Engineer: The target is a BrnT family toxin from Gemmatimonadota: MAILPDYFPDLEGFQWDAGNQAKNWDGHQVASGEIEQSFFNRPVIVAADRKHSRVEARHYLLGRSNEGRELTITFTIRGRLIRPIMARPMSRRERREYAQRKAVEAEGT

The starting binder is a nanobody: QVQLVESGGGLVQAGGSLRLSCAASGIIFFLAKMGWYRQAPGKERELVAGINYFGAKTYYADSVKGRFTISRDNAKNTVYLQMNSLKPEDTAVYYCAARITIRGRKDYWGQGTQVTVSS

Backbone model:
Amino acid sequence: MAILPDYFPDLEGFQWDAGNQAKNWDGHQVASGEIEQSFFNRPVIVAADRKHSRVEARHYLLGRSNEGRELTITFTIRGRLIRPIMARPMSRRERREYAQRKAVEAEGT
Amino acid sequence: QVQLVESGGGLVQAGGSLRLSCAASGIIFFLAKMGWYRQAPGKERELVAGINYFGAKTYYADSVKGRFTISRDNAKNTVYLQMNSLKPEDTAVYYCAARITIRGRKDYWGQGTQVTVSS
């Protein structure tokens, strides 16, 4: 039994409200389901967006939907929830980086 | 299939240092809280150090504070335990553990690596 102490918050899910739901649909036609899927389909690449103080830290994720759509997602953590901020198709450079990671993880299996 | 593979254990003299590594595969690593546990002969397994999914928070047992440092490299799917100023009391099998909770709780264990500190 490998139980970490409870004083670390456990991630429980995603935070969606009027402030972030329509924005993702209107800009790039990315459904909230596609965004959530991208956190769970390997590989996933995550990088910090910010190194110094701002109002709220942001992170970038490169991932894919269940149907294979390759997405870049900006998100933050609020309490125990992942809050997506923006999602769009990957750029050419991001797709190249992601393809390299897919190759590495396929060989590691 | 999820694997946690520890390395870096061995025999070391008191006062020495070791760095343990735990390479994870088959999980979404950044979603995992990672921890190091140890079990000495005849004792219960105890949590030694833990680190949350972005490394912003760490935990240390009182017996190792100031001597051990946990860190993680999400790009390499690896968690580390730097152990300095080792004492014979640190002798144990050290286990890497991972917990992911966001779609139901899943806990994973490595096979362990022996650390032996001679006086």

How does it sit?

Analyst: All structures and outcomes here are computed by prediction, not measured. Numbering is sequential along each chain, not by an antibody scheme. The target's N-terminal stretch, Met1 to Phe14, runs across the binder's framework and CDR loops, with target Asp10 forming a salt bridge to binder Lys33. Binder Phe30 and Phe54 rest on a largely hydrophobic patch on the target's strands, while binder Ile28, Leu31, Ile102 and Arg103 gather around Phe40 on a target helix.

Engineer: What does Gly35Asn, at the end of the binder's CDR1, do?

Analyst: It is strongly disfavored by the calculation. Glycine only grazes target Leu4, and with asparagine the complex cannot be placed reliably. There may be no room for a side chain here.

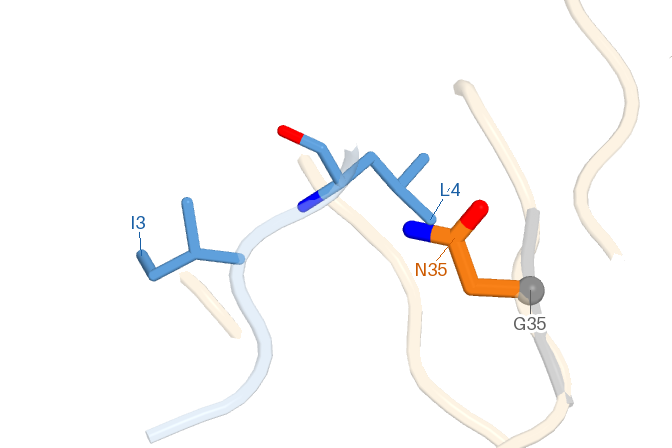
Gly35Asn laid onto the earlier pose near target Ile3 and Leu4, with the old residue gray, the new one orange and the target blue. Here and below, any dashes link polar atoms that lie close in one sampled model; the discussion ignores those that don't recur across predictions.

Engineer: And Lys57Ser in CDR2?

Analyst: Computed binding is essentially unchanged, so the starting design remains the incumbent. Either side chain just brushes target Phe8, suggesting that lysine's length and charge matter little here.

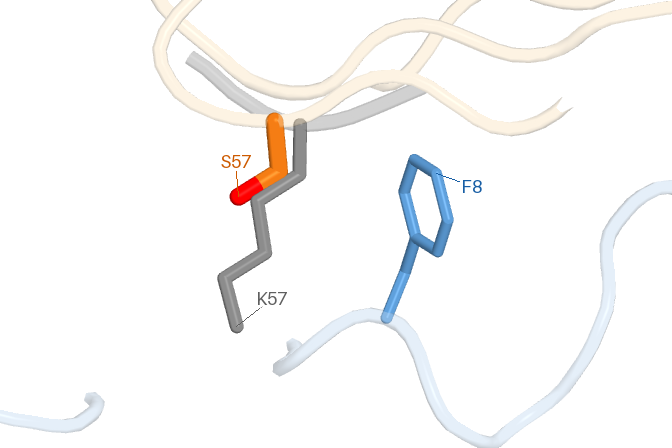
Lys57Ser beside target Phe8.

Engineer: What about Leu31Ile, Lys57Arg and Thr101Ser together, one in each CDR?

Analyst: The set is predicted to weaken binding and is dropped. Binder Ile31 keeps target Phe40 and adds Leu11, while binder Arg57 leans on target Phe8. Binder Ser101 hydrogen-bonds to target Asp10 but loses threonine's bond to the target's Leu11 backbone. Binder Tyr53 also loses its bond to the backbone of target Pro9. Those backbone bonds may outweigh the gains, though no single edit can be blamed.

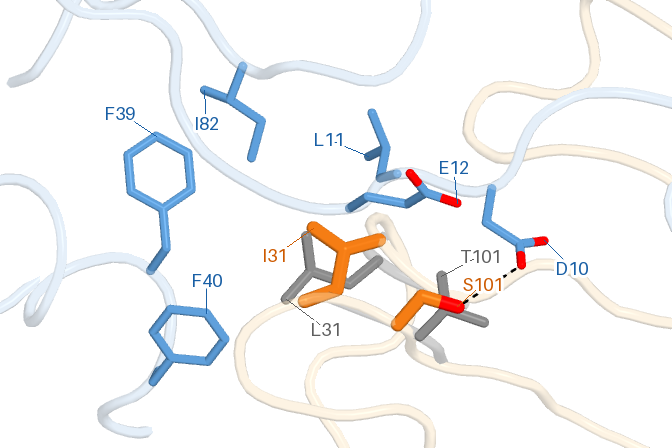
Thr101Ser and Leu31Ile with target Asp10, Leu11, Glu12 and Phe40.

Engineer: How does Arg99Lys in CDR3 fare?

Analyst: The modelled interaction gets stronger, and this variant becomes the incumbent. Arginine simply lies against target Ile3. Lysine contacts target Ile3 and Leu4, hydrogen-bonds to the Ile3 backbone and forms a salt bridge with target Asp10. Its compact charged tip probably fits between backbone and carboxylate better than arginine's broad one. The gain comes despite binder Tyr37 losing its bond to target Ile3, and binder Tyr59 leaving target Phe8.

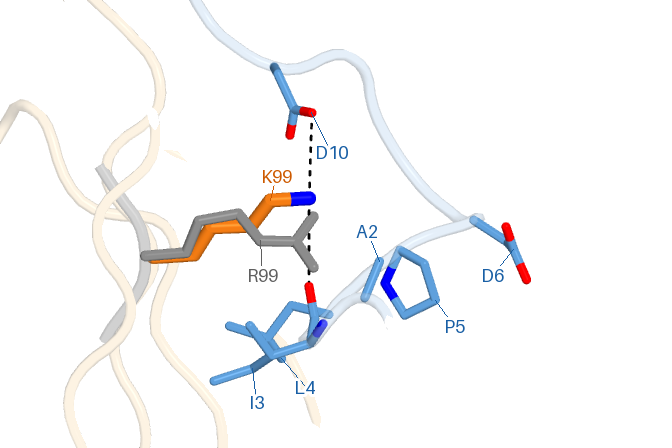
Arg99Lys with target Ile3, Leu4 and Asp10.

Engineer: What happens with Phe30Ile in CDR1?

Analyst: Computed binding goes down sharply. Phenylalanine spans target Phe39, Val44, Val46, Leu61 and Phe75, whereas isoleucine reaches only the valines. Being hydrophobic is apparently not enough, as the shorter, branched side chain leaves much of the pocket empty. The incumbent keeps Phe30.

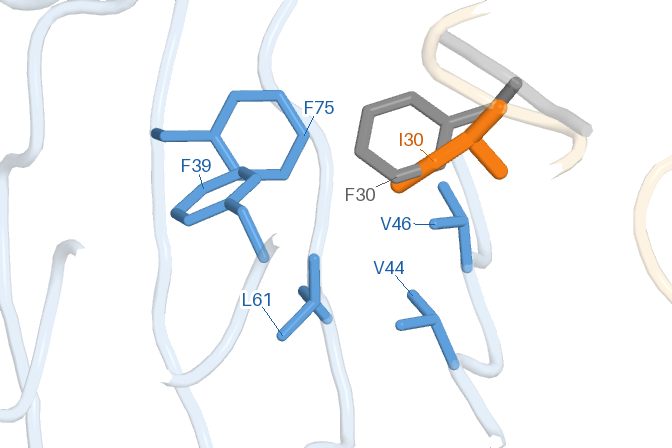
Phe30Ile with target Phe39, Val44, Val46, Leu61 and Phe75.

Engineer: And Met34Ala, further along CDR1?

Analyst: It is predicted to impair binding severely. Methionine hardly meets target Leu4, yet the alanine variant has no dependable binding mode. This position usually points into a nanobody's core, so shrinking it may undermine the support for CDR1.

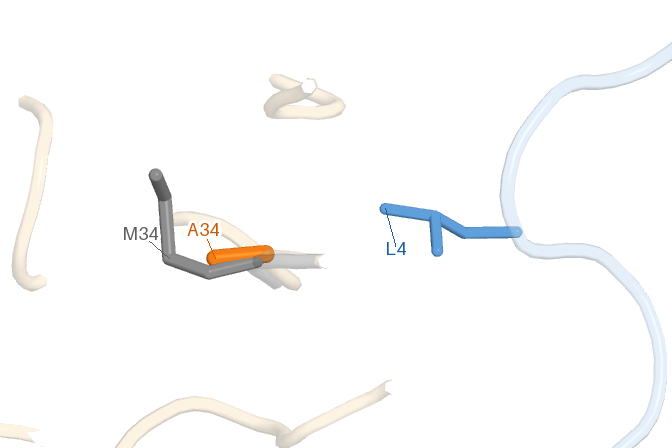
Met34Ala laid onto the earlier pose near target Leu4.

Engineer: What about Ile28Val in CDR1, with Asn52Asp and Phe54Leu in CDR2?

Analyst: The calculation favors the combination, and all three edits enter the incumbent. Binder Val28 keeps target Phe40 and Val44 but lets go of Arg42. Binder Asp52 sits against target Phe8, as asparagine does. Binder Leu54 retains target His59 and Ile77 while losing Val46 and Phe75. These contacts do not explain the gain, and this variant cannot separate the edits.

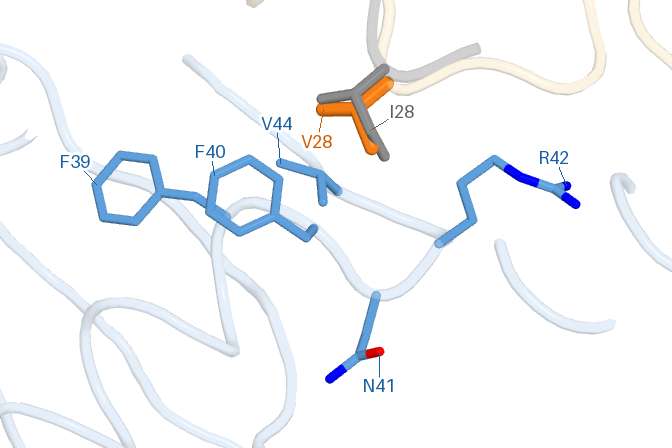
Ile28Val with target Phe40, Arg42 and Val44.

Engineer: From there, what does Leu54Asn do?

Analyst: The modelled interaction gets weaker, so leucine stays. Asparagine keeps target His59 but loses Ile77, and binder Phe30 slips off target Phe39. A polar amide is probably a poor match for this oily surface.

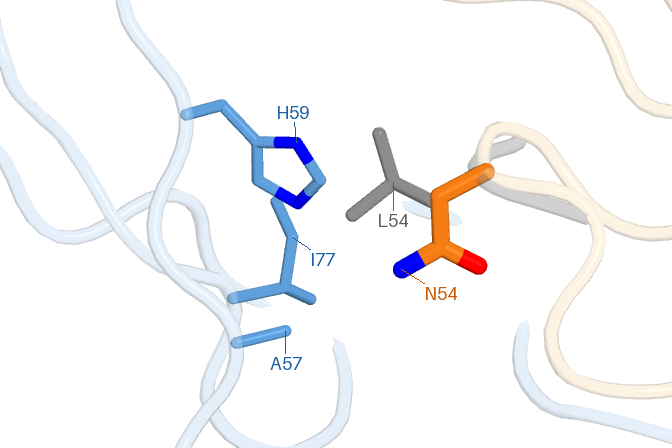
Leu54Asn with target His59 and Ile77.

Engineer: And Leu54Phe?

Analyst: That is predicted to strengthen binding, making a new incumbent. The ring recovers target Val46 and Phe75 while holding His59 and Ile77. Phenylalanine thus beats leucine, which beats asparagine, consistent with a reward for covering the hydrophobic patch. It also suggests that the earlier gain came from Ile28Val, Asn52Asp or both, in spite of Phe54Leu.

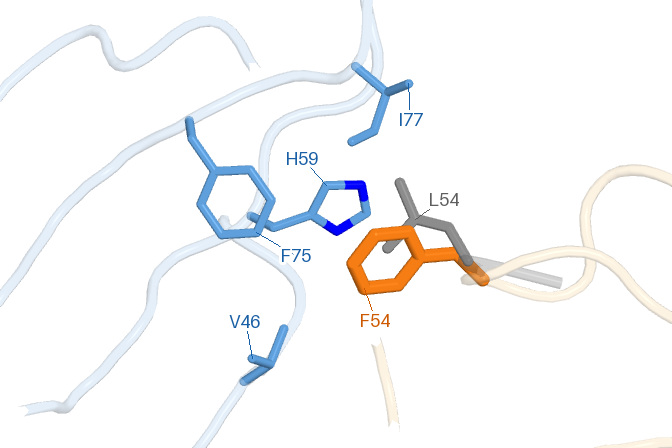
Leu54Phe with target Val46, His59, Phe75 and Ile77.

Engineer: How does Val28Leu in CDR1 compare?

Analyst: It is disfavored by the calculation, and valine stays. In the incumbent, valine touches target Phe40, Arg42 and Val44, but leucine misses Val44. Binder Phe30 also loses target Phe75, and binder Ile102 loses target Phe14. The longer side chain may nudge the neighboring hydrophobic contacts out of place.

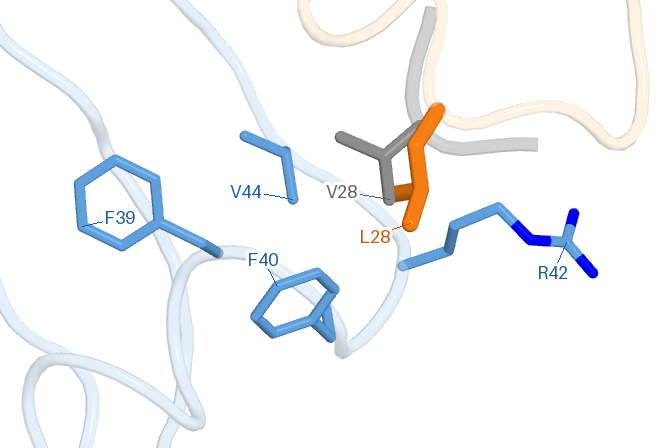
Val28Leu with target Phe40, Arg42 and Val44.

Engineer: What of Tyr53Ile in CDR2, plus Arg103Asn and Asp107Ser in CDR3?

Analyst: Computed binding goes down, and none is kept. In the incumbent, Tyr53 hydrogen-bonds to the backbone of target Leu11. Isoleucine touches target Leu11 and Ile77 but has no hydroxyl for that bond. Binder Asn103 and Ser107 preserve contact with target Phe40 and Ile3, respectively, while binder Lys33 loses a salt bridge to target Asp6. The lost polar links are a plausible cause, though the edits are not tested separately.

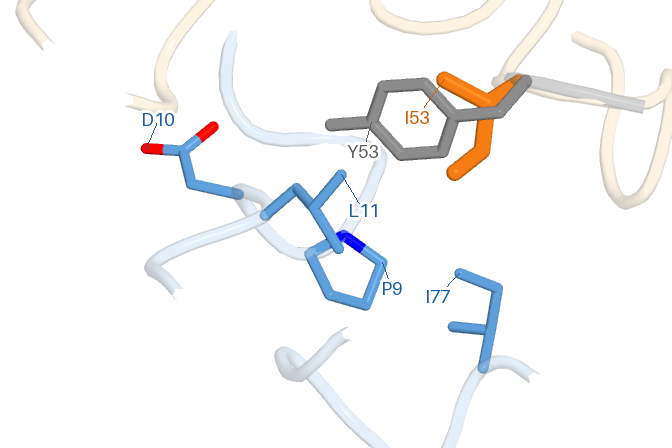
Tyr53Ile with target Pro9, Asp10, Leu11 and Ile77.

Engineer: And Gly26Pro, at the start of CDR1?

Analyst: The modelled interaction gets much weaker. Glycine lightly touches target Arg42, whereas proline meets target Glu105. Meanwhile binder Phe30 loses target Phe75, and binder Lys99 loses its hold on target Ile3. Proline restricts the backbone, so it may reshape the loop and shift the whole binder. Glycine stays.

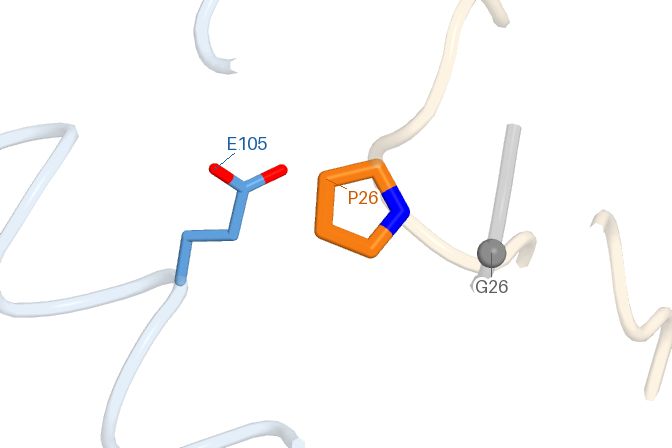
Gly26Pro near target Glu105, with the old binder laid onto the new pose.

Engineer: What do Phe30Ser, Asp52Arg and Thr101Ser do together, across the three CDRs?

Analyst: They are predicted to weaken binding greatly. No trustworthy arrangement emerges, so there are no new contacts to read. The set removes the ring from the target's Phe39 and Phe75 pocket, reverses a charge beside target Phe8 and alters the residue bonded to target Leu11. Given the Phe30Ile result, losing the ring is a likely contributor.

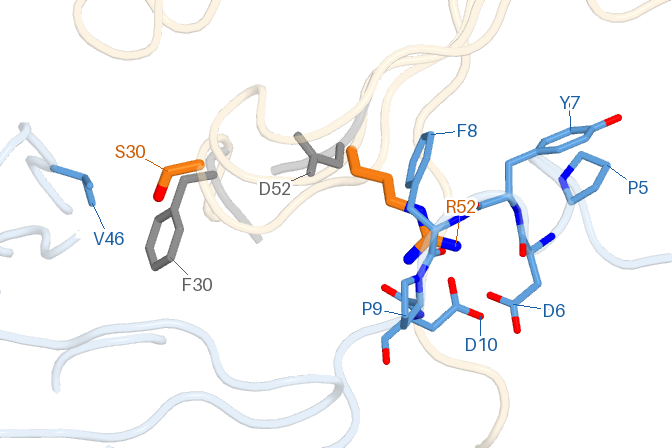
Phe30Ser and Asp52Arg laid onto the earlier pose near target Phe8, Asp10 and Val46.

Engineer: How about Phe30Tyr, Tyr59Ile and Tyr108Phe, again one per CDR?

Analyst: Computed binding falls steeply. Binder Tyr30 keeps target Val46 and hydrogen-bonds to target His59, but abandons Phe39, Val44, Leu61 and Phe75. Its hydroxyl may be unwelcome in the nonpolar pocket. Binder Ile59 loses tyrosine's contact with target Tyr7, and binder position 108 has no stable contact either way. The blame may be shared, and the incumbent stands.

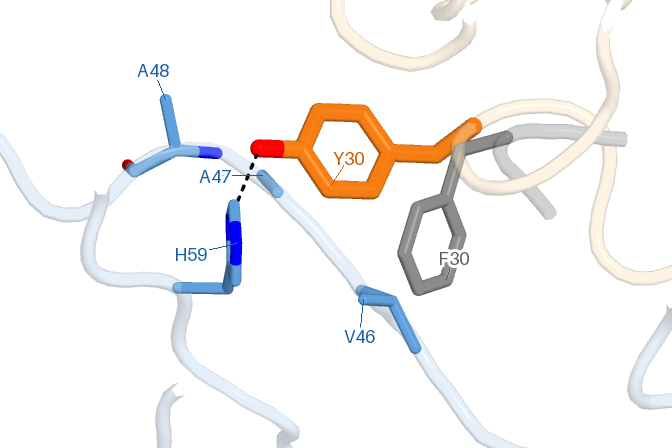
Phe30Tyr near target Val46 and His59, with the old binder laid onto the new pose.

Engineer: And Ile27Asp in CDR1, with Asp107Trp and Tyr108Ile in CDR3?

Analyst: The calculation heavily disfavors them. In the incumbent, Ile27 skims target Arg42, Asp107 touches target Ile3, and Tyr108 makes no lasting contact. The variant has no reliable docking position, and those modest contacts do not explain why. Changed loop shapes are one possibility.

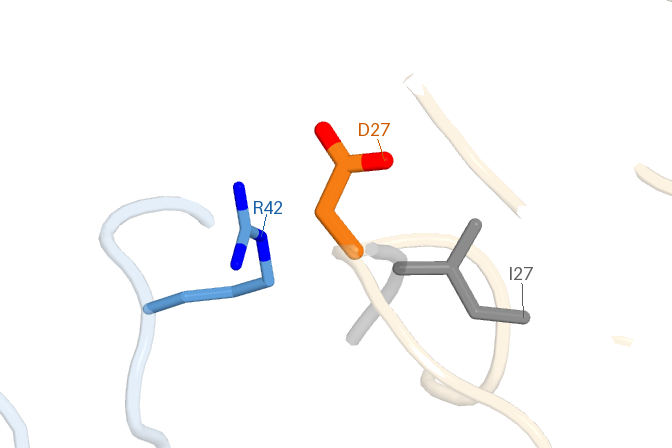
Ile27Asp laid onto the earlier pose near target Arg42.

Engineer: What does Ile51Val in CDR2 do?

Analyst: Predicted binding holds about level, and the incumbent keeps isoleucine. Both residues make only glancing contact with target Phe8, so the missing methyl group seems to matter little.

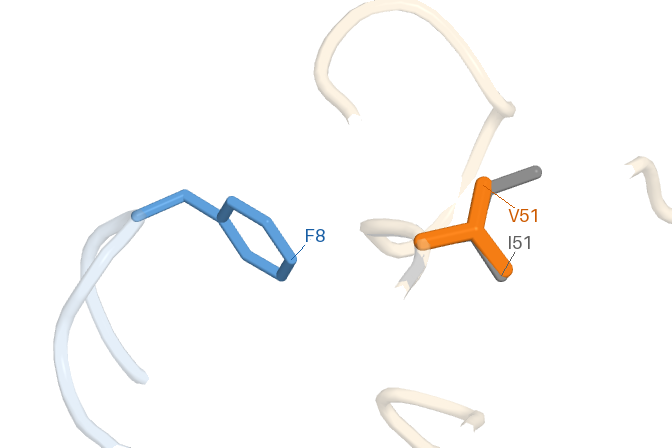
Ile51Val beside target Phe8.

Engineer: And Phe30Ile and Gly35Thr in CDR1, with Tyr108Asn in CDR3?

Analyst: The set is predicted to impair binding drastically and is discarded. The complex is too uncertain to show new contacts. Phe30Ile is already costly alone, and threonine may crowd the space near target Leu4, as suspected for Gly35Asn. The effect of Tyr108Asn cannot be separated.

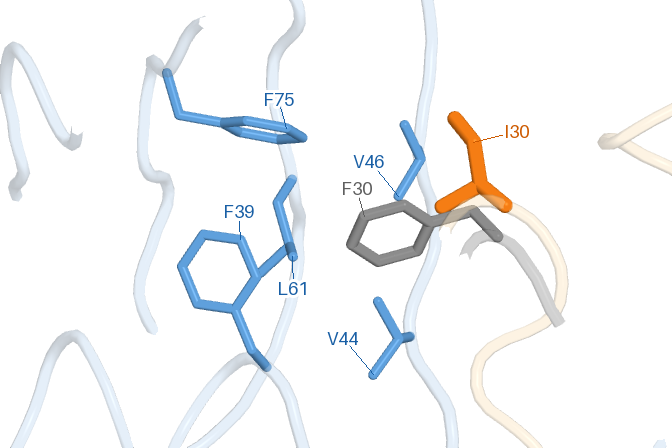
Phe30Ile laid onto the earlier pose with target Phe39, Val44, Val46, Leu61 and Phe75.

Engineer: Which design comes out best overall?

Analyst: The incumbent carrying Ile28Val, Asn52Asp and Arg99Lys, with Phe54 restored. Its predicted binding is far stronger than the starting design's, and its interface is modelled with confidence. Its sequence is: QVQLVESGGGLVQAGGSLRLSCAASGIVFFLAKMGWYRQAPGKERELVAGIDYFGAKTYYADSVKGRFTISRDNAKNTVYLQMNSLKPEDTAVYYCAAKITIRGRKDYWGQGTQVTVSS

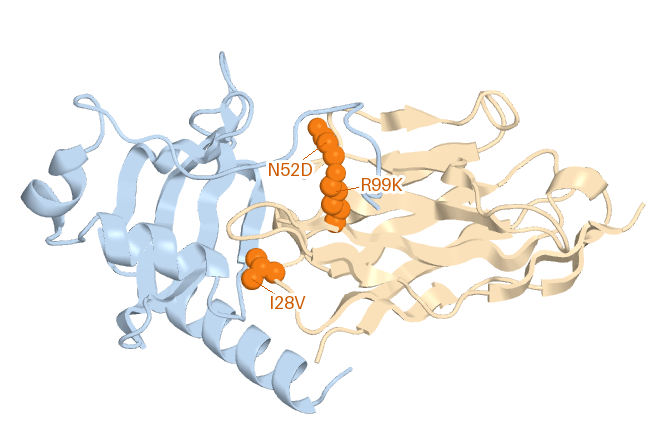
The final complex, with the target pale blue, the binder pale orange and the side chains changed from the start as orange spheres.

Engineer: So what does this target want from a binder?

Analyst: The predictions favor phenylalanine at binder positions 30 and 54, covering the hydrophobic surface around target Val46 and Phe75. Beside target Phe40 and Val44, they prefer compact Val28 to leucine. That valine arrives together with binder Asp52, so their separate worth is unknown.

Along the target's N-terminal stretch, they favor binder Lys99, which reaches both the backbone and Asp10. The best design also keeps binder Lys33 paired with target Asp6 and Asp10, and binder Tyr53, Thr101 and Ile102 hydrogen-bonded to the target's Leu11 backbone, though none of these is tested alone.

On the binder, the predictions argue against smaller or more polar residues at 30 and 54, proline at 26, and replacing Met34 with alanine or Gly35 with asparagine. Positions 51 and 57 tolerate the smaller residues tried, but light contact alone does not make a position safe to edit.